Interviewer: The target is a bacterial histidine triad (HIT) family protein: MENCLFCKIISGEIPSQKVYENEYVYAFRDINPQAPVHVLVIPKKHVSSLDDTAGSTDTELAECLRAIRVIAAHENLAGGYRVVSNCGDDACQSVHHLHFHILGGRKMAEQMA

The starting nanobody, numbered sequentially along its chain, is: QVQLQESGGGLVAAGGSLRLSCAASGNTSSILYTGWYRQAPGKERELVASISSGGATSYADSVKGRFTISRDNAKNTVYLAMASLKPEDTAVYYCAALVYLGGSGRPRWSDTELYWGQGTQVTVSS

Predicted complex (target, then binder):
């Protein structure tokens, strides 16, 4: 918890450009955006990845997905967006706090990887 | 490495003003955010203001409208202008910088580290 970068962002110990927050979810802009809109959506309760969700309630997980819809509307992504969650080294997960990338604001390539 | 040196603290009467300075040296081009934090006796350290390398600013509710964060890139210095000071603003104020430590790669959150100054005391008398 104290050594998790994203937990420190949630607590305000590390600054971020906050986009959205509720009881369950914190969302902020990536520091190196890969698309015109690049937002990270994270649960406030520390969960390391999609492989580590057994201890999460249905509400905790559902609120992440519900927040994505709200954020996409606020960011004017009516034309579409891509959501990515990287799990493990083969997916290049470098921060071990579950996060969902929202990528949008342009036409995206059909190739997924 | 980045080194941060705060200055400008001191004793000031309630309603007064101070300007804190945070001079950065070392690998200053790798700084992504600079923030001012404060810690009052018996309380946890809190972020009061931050400025990104792109100039985006953020403030804690307790200081909005009274404090202004700014940056002079030529001097590698970030300022906290504090106005309408109150006794509850009394604290040690720390400058911190979020620094990208990766080589030639693009910044990622995982490649960042927070560097701290030594702190400067601000005391607001009633």
């Amino acid at each position: 918890m104290e050594n998790c970068l994203f937990c420190k962002i949630i607590s305000g110990e590390i600054p971020s450009q906050k986009v959205y927050e509720n009881e369950y979810v914190y969302a902020f802009r990536d520091i190196n955006p890969q698309a015109p809109v690049h937002v990270l959506v994270i649960p406030k309760k520390h969960v390391s990845s999609l492989d580590d969700t057994a201890g999460s309630t249905d509400t905790e997980l559902a609120e992440c997905l519900r927040a994505i819809r709200v954020i996409a509307a606020h960011e004017n992504l009516a034309g579409g967006y891509r959501v990515v969650s990287n799990c493990g080294d083969d997916a290049c997960q470098s921060v071990h706090h579950l996060h969902f990338h929202i990528l949008g604001g342009r036409k995206m390539a059909e190739q997924m990887a | 490495q980045v080194q941060l040196q705060e200055s400008g603290g001191g004793l000031v009467a309630a309603g007064g003003s101070l300007r804190l300075s945070c001079a950065a040296s070392g690998n200053t081009s790798s700084i992504l955010y600079t923030g001012w934090y404060r810690q009052a006796p018996g309380k946890e350290r809190e972020l009061v203001a931050s400025i990104s390398s792109g100039g985006a600013t953020s403030y804690a509710d307790s200081v909005k409208g009274r404090f202004t964060i700014s940056r002079d890139n030529a001097k590698n210095t970030v300022y906290l202008a504090m106005a309408s000071l109150k006794p509850e603003d009394t604290a040690v104020y720390y400058c911190a910088a979020l620094v990208y430590l990766g080589g030639s790669g693009r910044p990622r959150w995982s490649d960042t580290e927070l560097y701290w100054g030594q702190g400067t005391q601000v005391t607001v008398s009633s």

Designer: All the structures and binding outcomes here are predictions, with no experimental measurements behind them.

Interviewer: The first candidate is Tyr33Ala+Arg106Ser+Trp109Phe. What do the original residues touch?

Designer: Tyr33, in CDR1, covers the target's Pro15, Ser16 and Gln17 and hydrogen-bonds to the Gln17 backbone. In CDR3, Arg106 bonds to target Gln34, and Trp109 nestles among target Leu5, Phe6, Ile9, Phe28 and Ile31. The candidate scores far below the start, with no reliable binding pose. Shrinking all three probably removes too much contact, though their effects can't be separated.

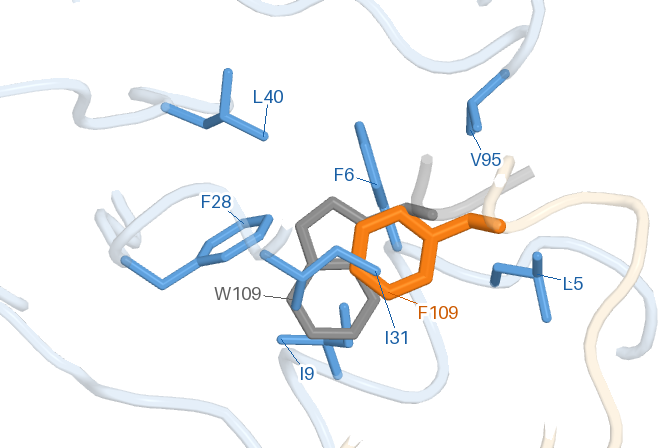
Trp109Phe among target Leu5, Phe6, Ile9, Phe28 and Ile31, with the old side chain gray, the new one orange and target residues blue. Here and below, any dashes link polar atoms that lie close in one sampled model; a bond that most other predictions lack is treated as absent in the text.

Interviewer: What about Leu32Phe, in CDR1?

Designer: Leu32 only grazes the target's Ile31. The mutation is expected to help, giving a new best design so far. Phe32 rests properly against Ile31, and the binder's Ala56 gains contact with target Gln17. Fuller contact between hydrophobic side chains is the likely benefit.

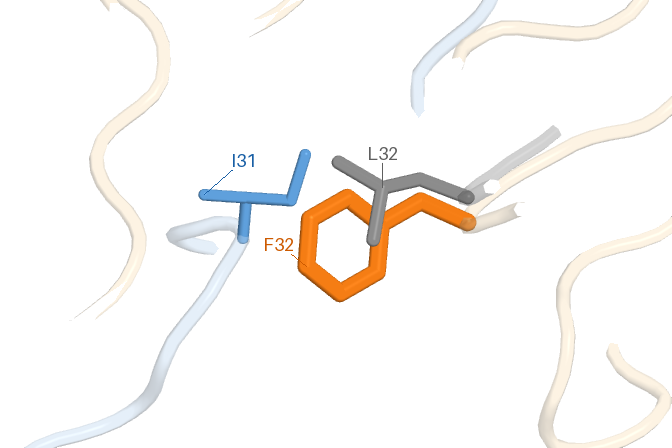
Leu32Phe beside target Ile31.

Interviewer: With Phe32 in place, how does Tyr33Ser+Ser110Thr+Thr112Val do?

Designer: Tyr33 lies along the target's Pro15 to Gln17. In CDR3, Ser110 touches and hydrogen-bonds to target Ser94, while Thr112 brushes target Ile31. This comes out far behind in the prediction, and its placement is uncertain. Losing the ring at 33 may contribute, but the CDR3 mutations could too.

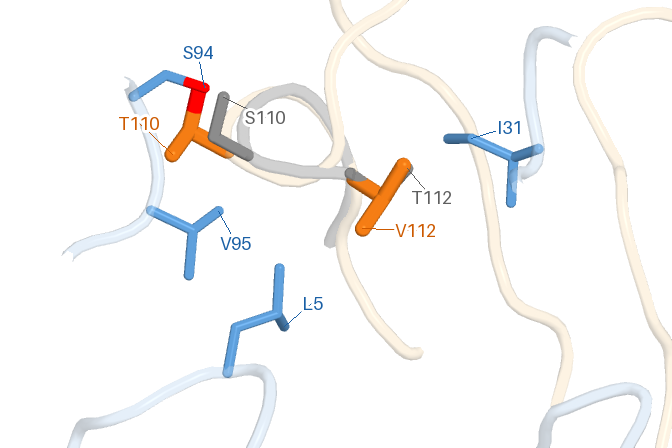
Ser110Thr and Thr112Val near target Leu5, Ile31, Ser94 and Val95.

Interviewer: And Ile51Thr?

Designer: Ile51, in CDR2, has no lasting contact with the target. The mutant is expected to be a much weaker binder, without a dependable pose. The contacts don't explain that. This position usually faces the nanobody's core, so a polar residue might unsettle the loop.

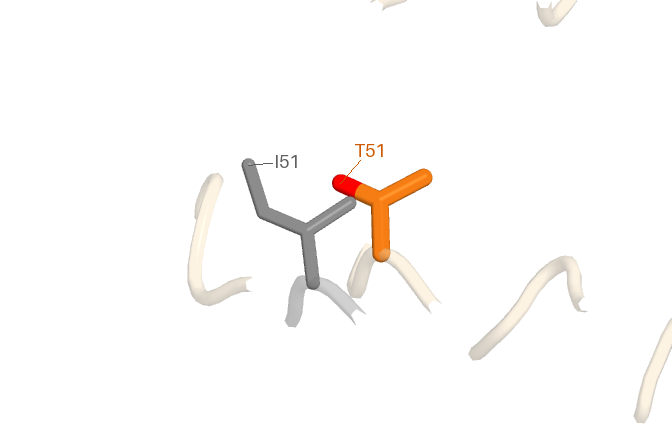
Ile51Thr, with no target residue near enough to draw.

Interviewer: What happens with Ser58Asn, further along CDR2?

Designer: Ser58 makes no steady contact with the target either. The modelled interaction gets weaker. Asn58 just reaches target Ser16, and over in CDR3, Pro107 loses its backbone hydrogen bond to target Asn32 while Arg106 gains one to that residue's backbone. The larger side chain may nudge the whole binder, but the cause is unclear.

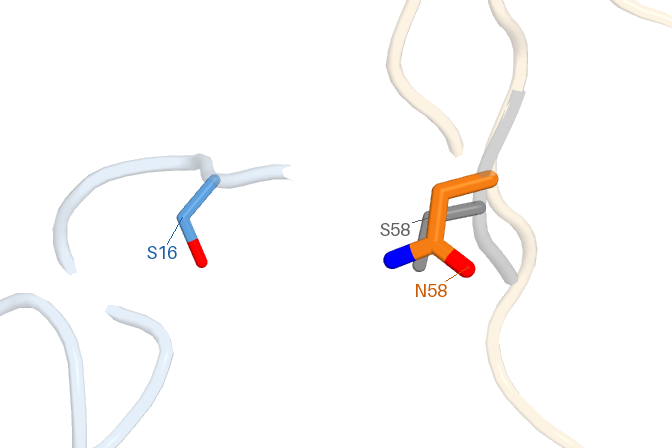
Ser58Asn near target Ser16.

Interviewer: What does Tyr33Phe do?

Designer: It removes the hydroxyl from the tyrosine that covers target Pro15 to Gln17 and bonds to the Gln17 backbone. It scores above the best design so far and is carried forward with Phe32. Phe33 keeps the same neighbors without the hydrogen bond. That bond apparently adds little, perhaps because it doesn't repay the cost of taking the hydroxyl out of water.

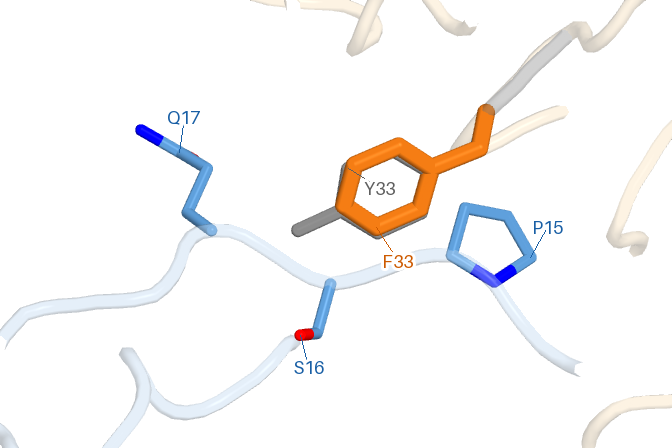
Tyr33Phe against target Pro15, Ser16 and Gln17.

Interviewer: Then Phe33Ser, at the same position?

Designer: That takes away the ring lying over target Pro15, Ser16 and Gln17. It is expected to hurt badly, so Phe33 stays. Ser33 makes only faint contact with Pro15, although the binder's Trp109 picks up target Leu5. In this setting, little seems to replace the surface the ring covered.

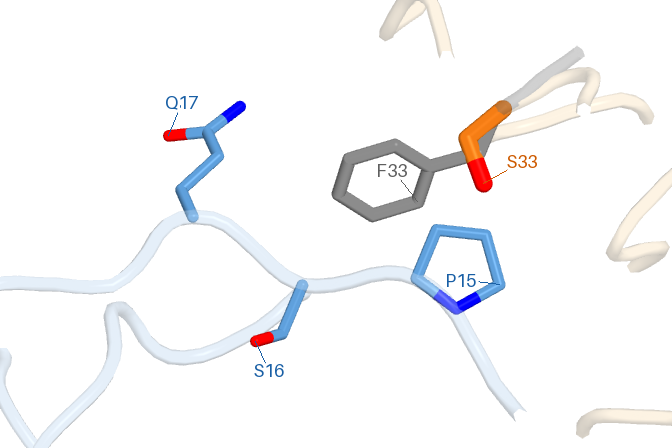
Phe33Ser by target Pro15, Ser16 and Gln17.

Interviewer: How does Leu114Phe fare?

Designer: Leu114, in CDR3, lightly touches the target's Glu13 and Ile14. With phenylalanine the design falls far behind in the prediction and has no settled pose. A rigid, bulkier ring may not fit beside that target loop, so a light contact needn't mean spare room.

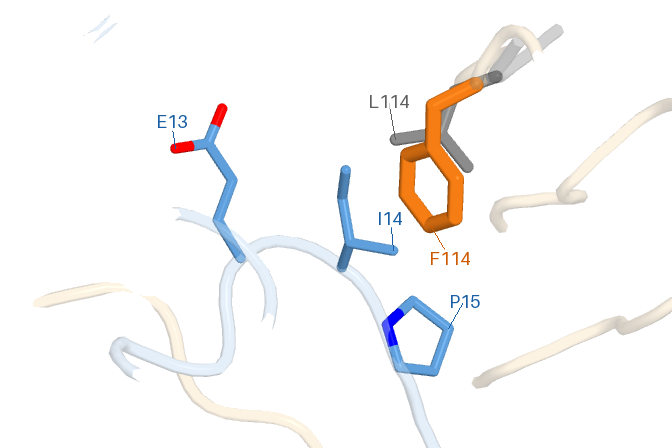
Leu114Phe near target Glu13, Ile14 and Pro15.

Interviewer: What about combining Ile51Thr+Ser110Thr+Thr112Val?

Designer: Ile51 has no steady target partner, Ser110 bonds to target Ser94, and Thr112 skims target Ile31. The combination scores far below the best design so far and can't be placed reliably. Ile51Thr did the same alone, so this says little about the other two mutations.

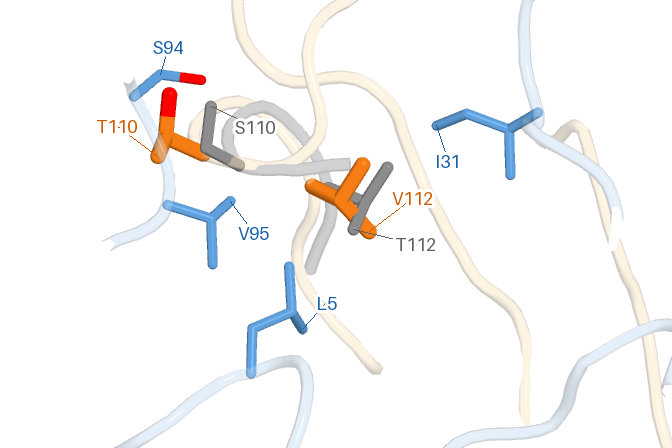
Ser110Thr and Thr112Val beside target Leu5, Ile31, Ser94 and Val95.

Interviewer: And Arg108Leu, in CDR3?

Designer: Arg108 leans against the target's Ser94. The mutant is expected to be a weaker binder. Leu108 makes only glancing contact with Ser94 and target Ile31. A shorter, purely hydrophobic side chain probably suits this polar spot less well.

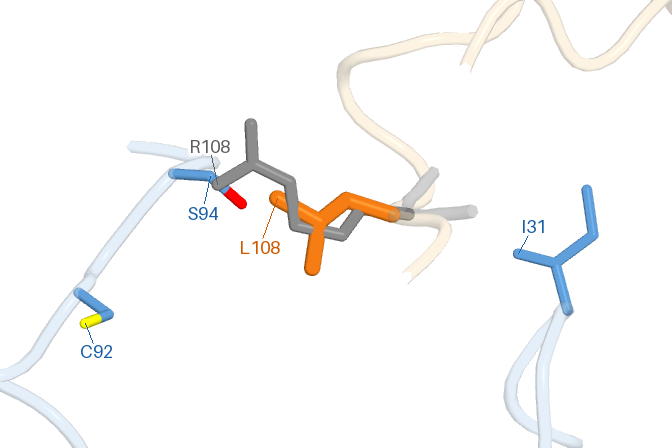
Arg108Leu near target Ile31, Cys92 and Ser94.

Interviewer: Next is Phe32Val+Phe33Ser+Ser110Thr. What is being replaced?

Designer: Phe32 rests on target Ile31, Phe33 covers target Pro15 to Gln17, and Ser110 bonds to target Ser94. The modelled interaction gets stronger, and all three mutations go into the best design so far.

Val32 still meets Ile31, and Ser33 now hydrogen-bonds to Gln17. Thr110 gives up the bond to Ser94 but touches both it and target Leu5. Elsewhere, the binder's Ser50 bonds to Gln17 and the Ser16 backbone, and its Tyr37 to the target's Gly12 backbone. Arg108 loses contact with Ser94, and Trp109 with Ser16.

Interviewer: How does that square with Phe33Ser on its own?

Designer: The effect of serine evidently depends on its surroundings. Together, these mutations may let the binder settle differently, with hydrogen bonds replacing the ring's contact. No single one can take the credit.

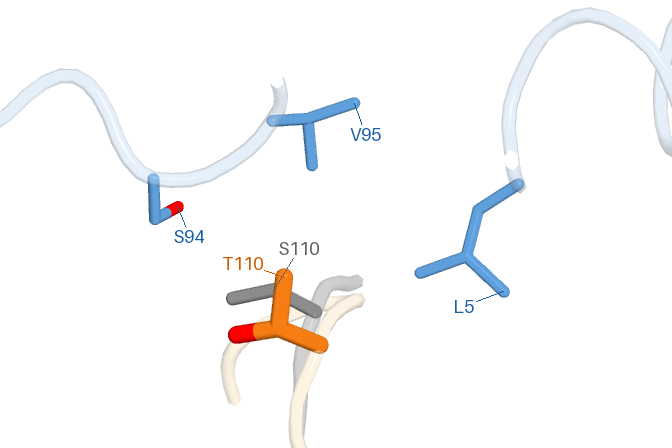
Ser110Thr beside target Leu5, Ser94 and Val95.

Interviewer: From there, what does Pro107Phe do?

Designer: Pro107, in CDR3, sits against the target's Asn32. The two designs come out about level in the prediction, so proline stays. Phe107 adds contact with target Ile31, and Trp109 reaches target Val95. However, Trp109 loses a hydrogen bond to target Asp30, and Thr110 leaves Ser94. The gains and losses plausibly cancel.

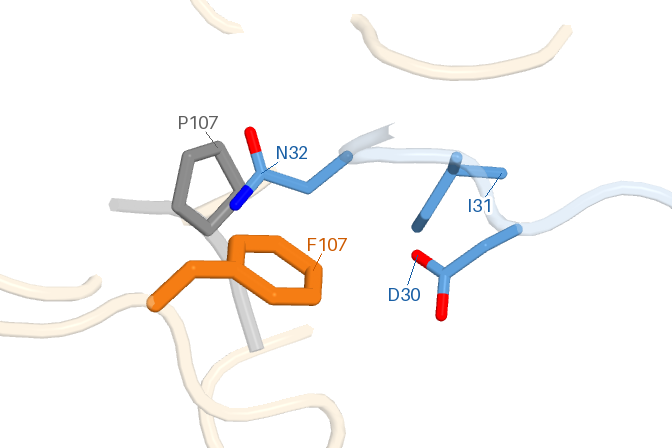
Pro107Phe near target Asp30, Ile31 and Asn32.

Interviewer: What about Ser52Met?

Designer: Ser52, in CDR2, lies against the target's Gln17. Methionine is expected to hurt a great deal, and no trustworthy pose emerges. With the binder's Ser33 and Ser50 also gathered around Gln17, there may be no space for a long side chain.

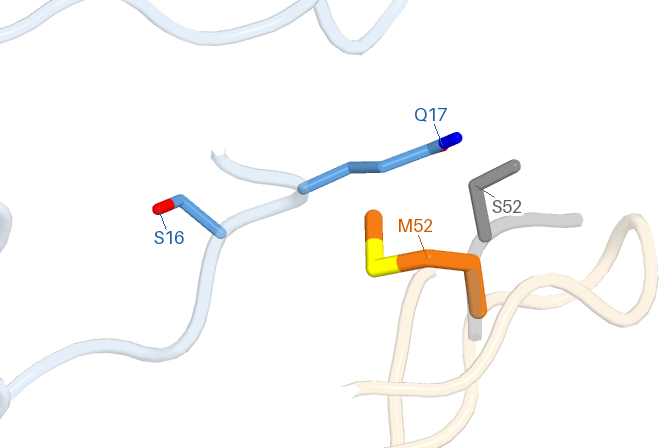
Ser52Met beside target Ser16 and Gln17.

Interviewer: And Ser52Glu?

Designer: This replaces the same contact with target Gln17 by a charged group. It scores far below the best design so far, again with uncertain placement. Since a hydrophobic and an acidic replacement both fare poorly, size is the likelier shared problem.

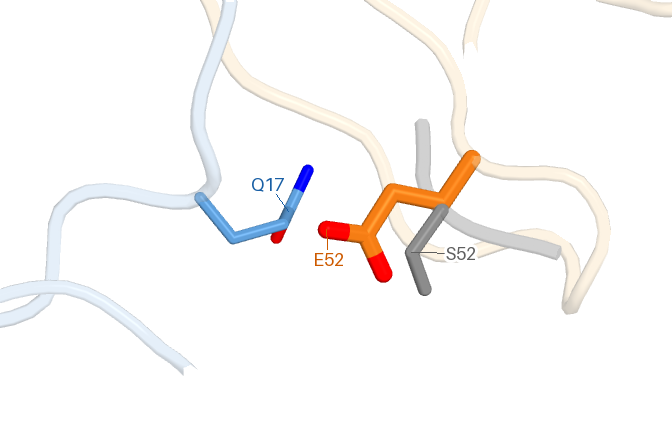
Ser52Glu beside target Gln17.

Interviewer: How does Ser52Tyr+Arg106Tyr+Trp109Arg compare?

Designer: Ser52 touches target Gln17, and Arg106 now touches target Asn32. Trp109 bonds to target Asp30 and lies among Phe6, Ile9, Phe28, Ile31 and Leu40. The candidate is expected to be a far weaker binder, with no convincing pose. Bulk at 52 and a charge in the tryptophan's hydrophobic pocket are both plausible causes, but neither is isolated here.

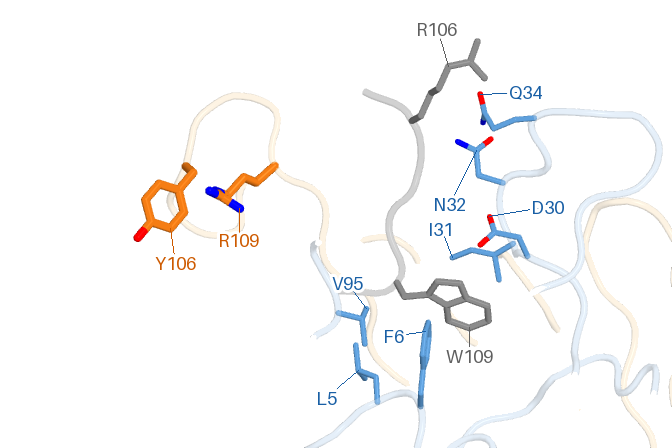
Trp109Arg and Arg106Tyr, overlaid on the earlier design's pose, near target Leu5, Phe6, Asp30, Ile31, Asn32 and Gln34.

Interviewer: What happens with Ser33Arg?

Designer: Ser33 hydrogen-bonds to the target's Gln17. With arginine, the modelled interaction gets much weaker. Arg33 keeps a bond to Gln17 and spreads over target Pro15 to Gln17, and Trp109 gains target Leu5. But the binder's Ser50 loses its bonds to Ser16 and Gln17, and Ser52 loses Gln17. Arginine seems to make its own contacts at its neighbors' expense.

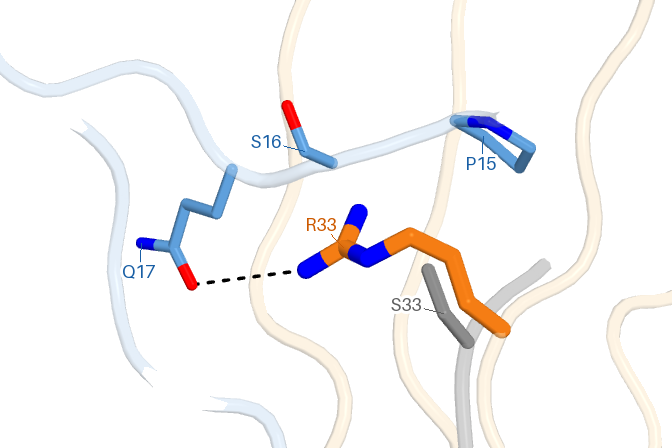
Ser33Arg against target Pro15, Ser16 and Gln17.

Interviewer: And Ser58Asn, on this background?

Designer: Ser58 now touches target Gln17 and hydrogen-bonds to the backbone of target Lys18. The mutation comes out far behind in the prediction, with no well-defined pose. The penalty is larger than before, probably because asparagine now disturbs a serine that is part of the interface.

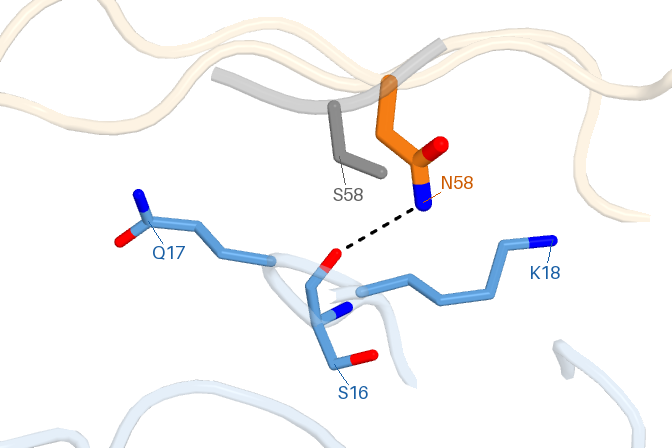
Ser58Asn near target Ser16, Gln17 and Lys18.

Interviewer: Which design is best overall?

Designer: The one carrying Leu32Val+Tyr33Ser+Ser110Thr relative to the start. It is expected to be a far stronger binder than the starting nanobody, and its interface is predicted with confidence.

Its sequence is: QVQLQESGGGLVAAGGSLRLSCAASGNTSSIVSTGWYRQAPGKERELVASISSGGATSYADSVKGRFTISRDNAKNTVYLAMASLKPEDTAVYYCAALVYLGGSGRPRWTDTELYWGQGTQVTVSS

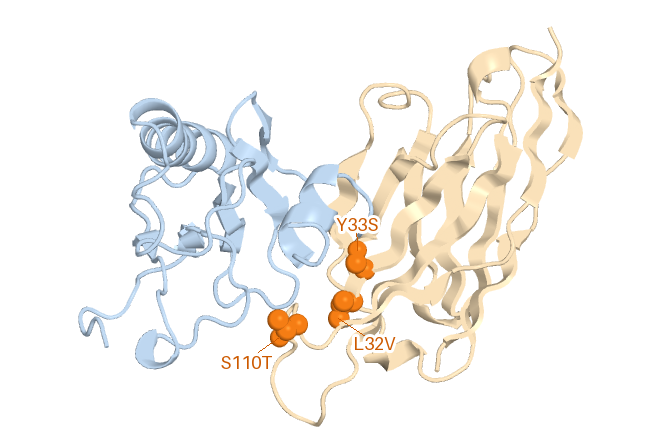
The whole final complex, with the target pale blue, the binder pale orange and the side chains that differ from the start as orange spheres.

Interviewer: So what does this target want from a binder?

Designer: The predictions favor contact in two main areas. One is the target's hydrophobic pocket around Phe6, Ile9, Phe28, Ile31 and Leu40, filled by Trp109, which also bonds to Asp30. Tryptophan looks well suited, although it was only replaced alongside other mutations. Nearby, hydrophobic Val32 meets target Ile31, Thr110 meets Leu5 and Ser94, and Arg106 and Pro107 meet Asn32, with phenylalanine tolerated at 107.

The other is the target loop from Gly12 to Lys18. Here the predictions favor small, polar side chains around Gln17, supplied by the binder's serines at 33, 50, 52 and 58. Its Leu47, Leu98 and Leu114 cover Ile14 and Pro15, and Tyr37 bonds to the Gly12 backbone. Position 33 depends on context: phenylalanine is preferred beside Phe32 and Ser110, while serine works together with Val32 and Thr110.

The predictions argue against larger side chains at 52, 58 and 114, arginine at 33, leucine at 108 and threonine in place of Ile51. Above all, they favor leaving room around the target's Gln17, where one residue's added contact can cost its neighbors their hydrogen bonds.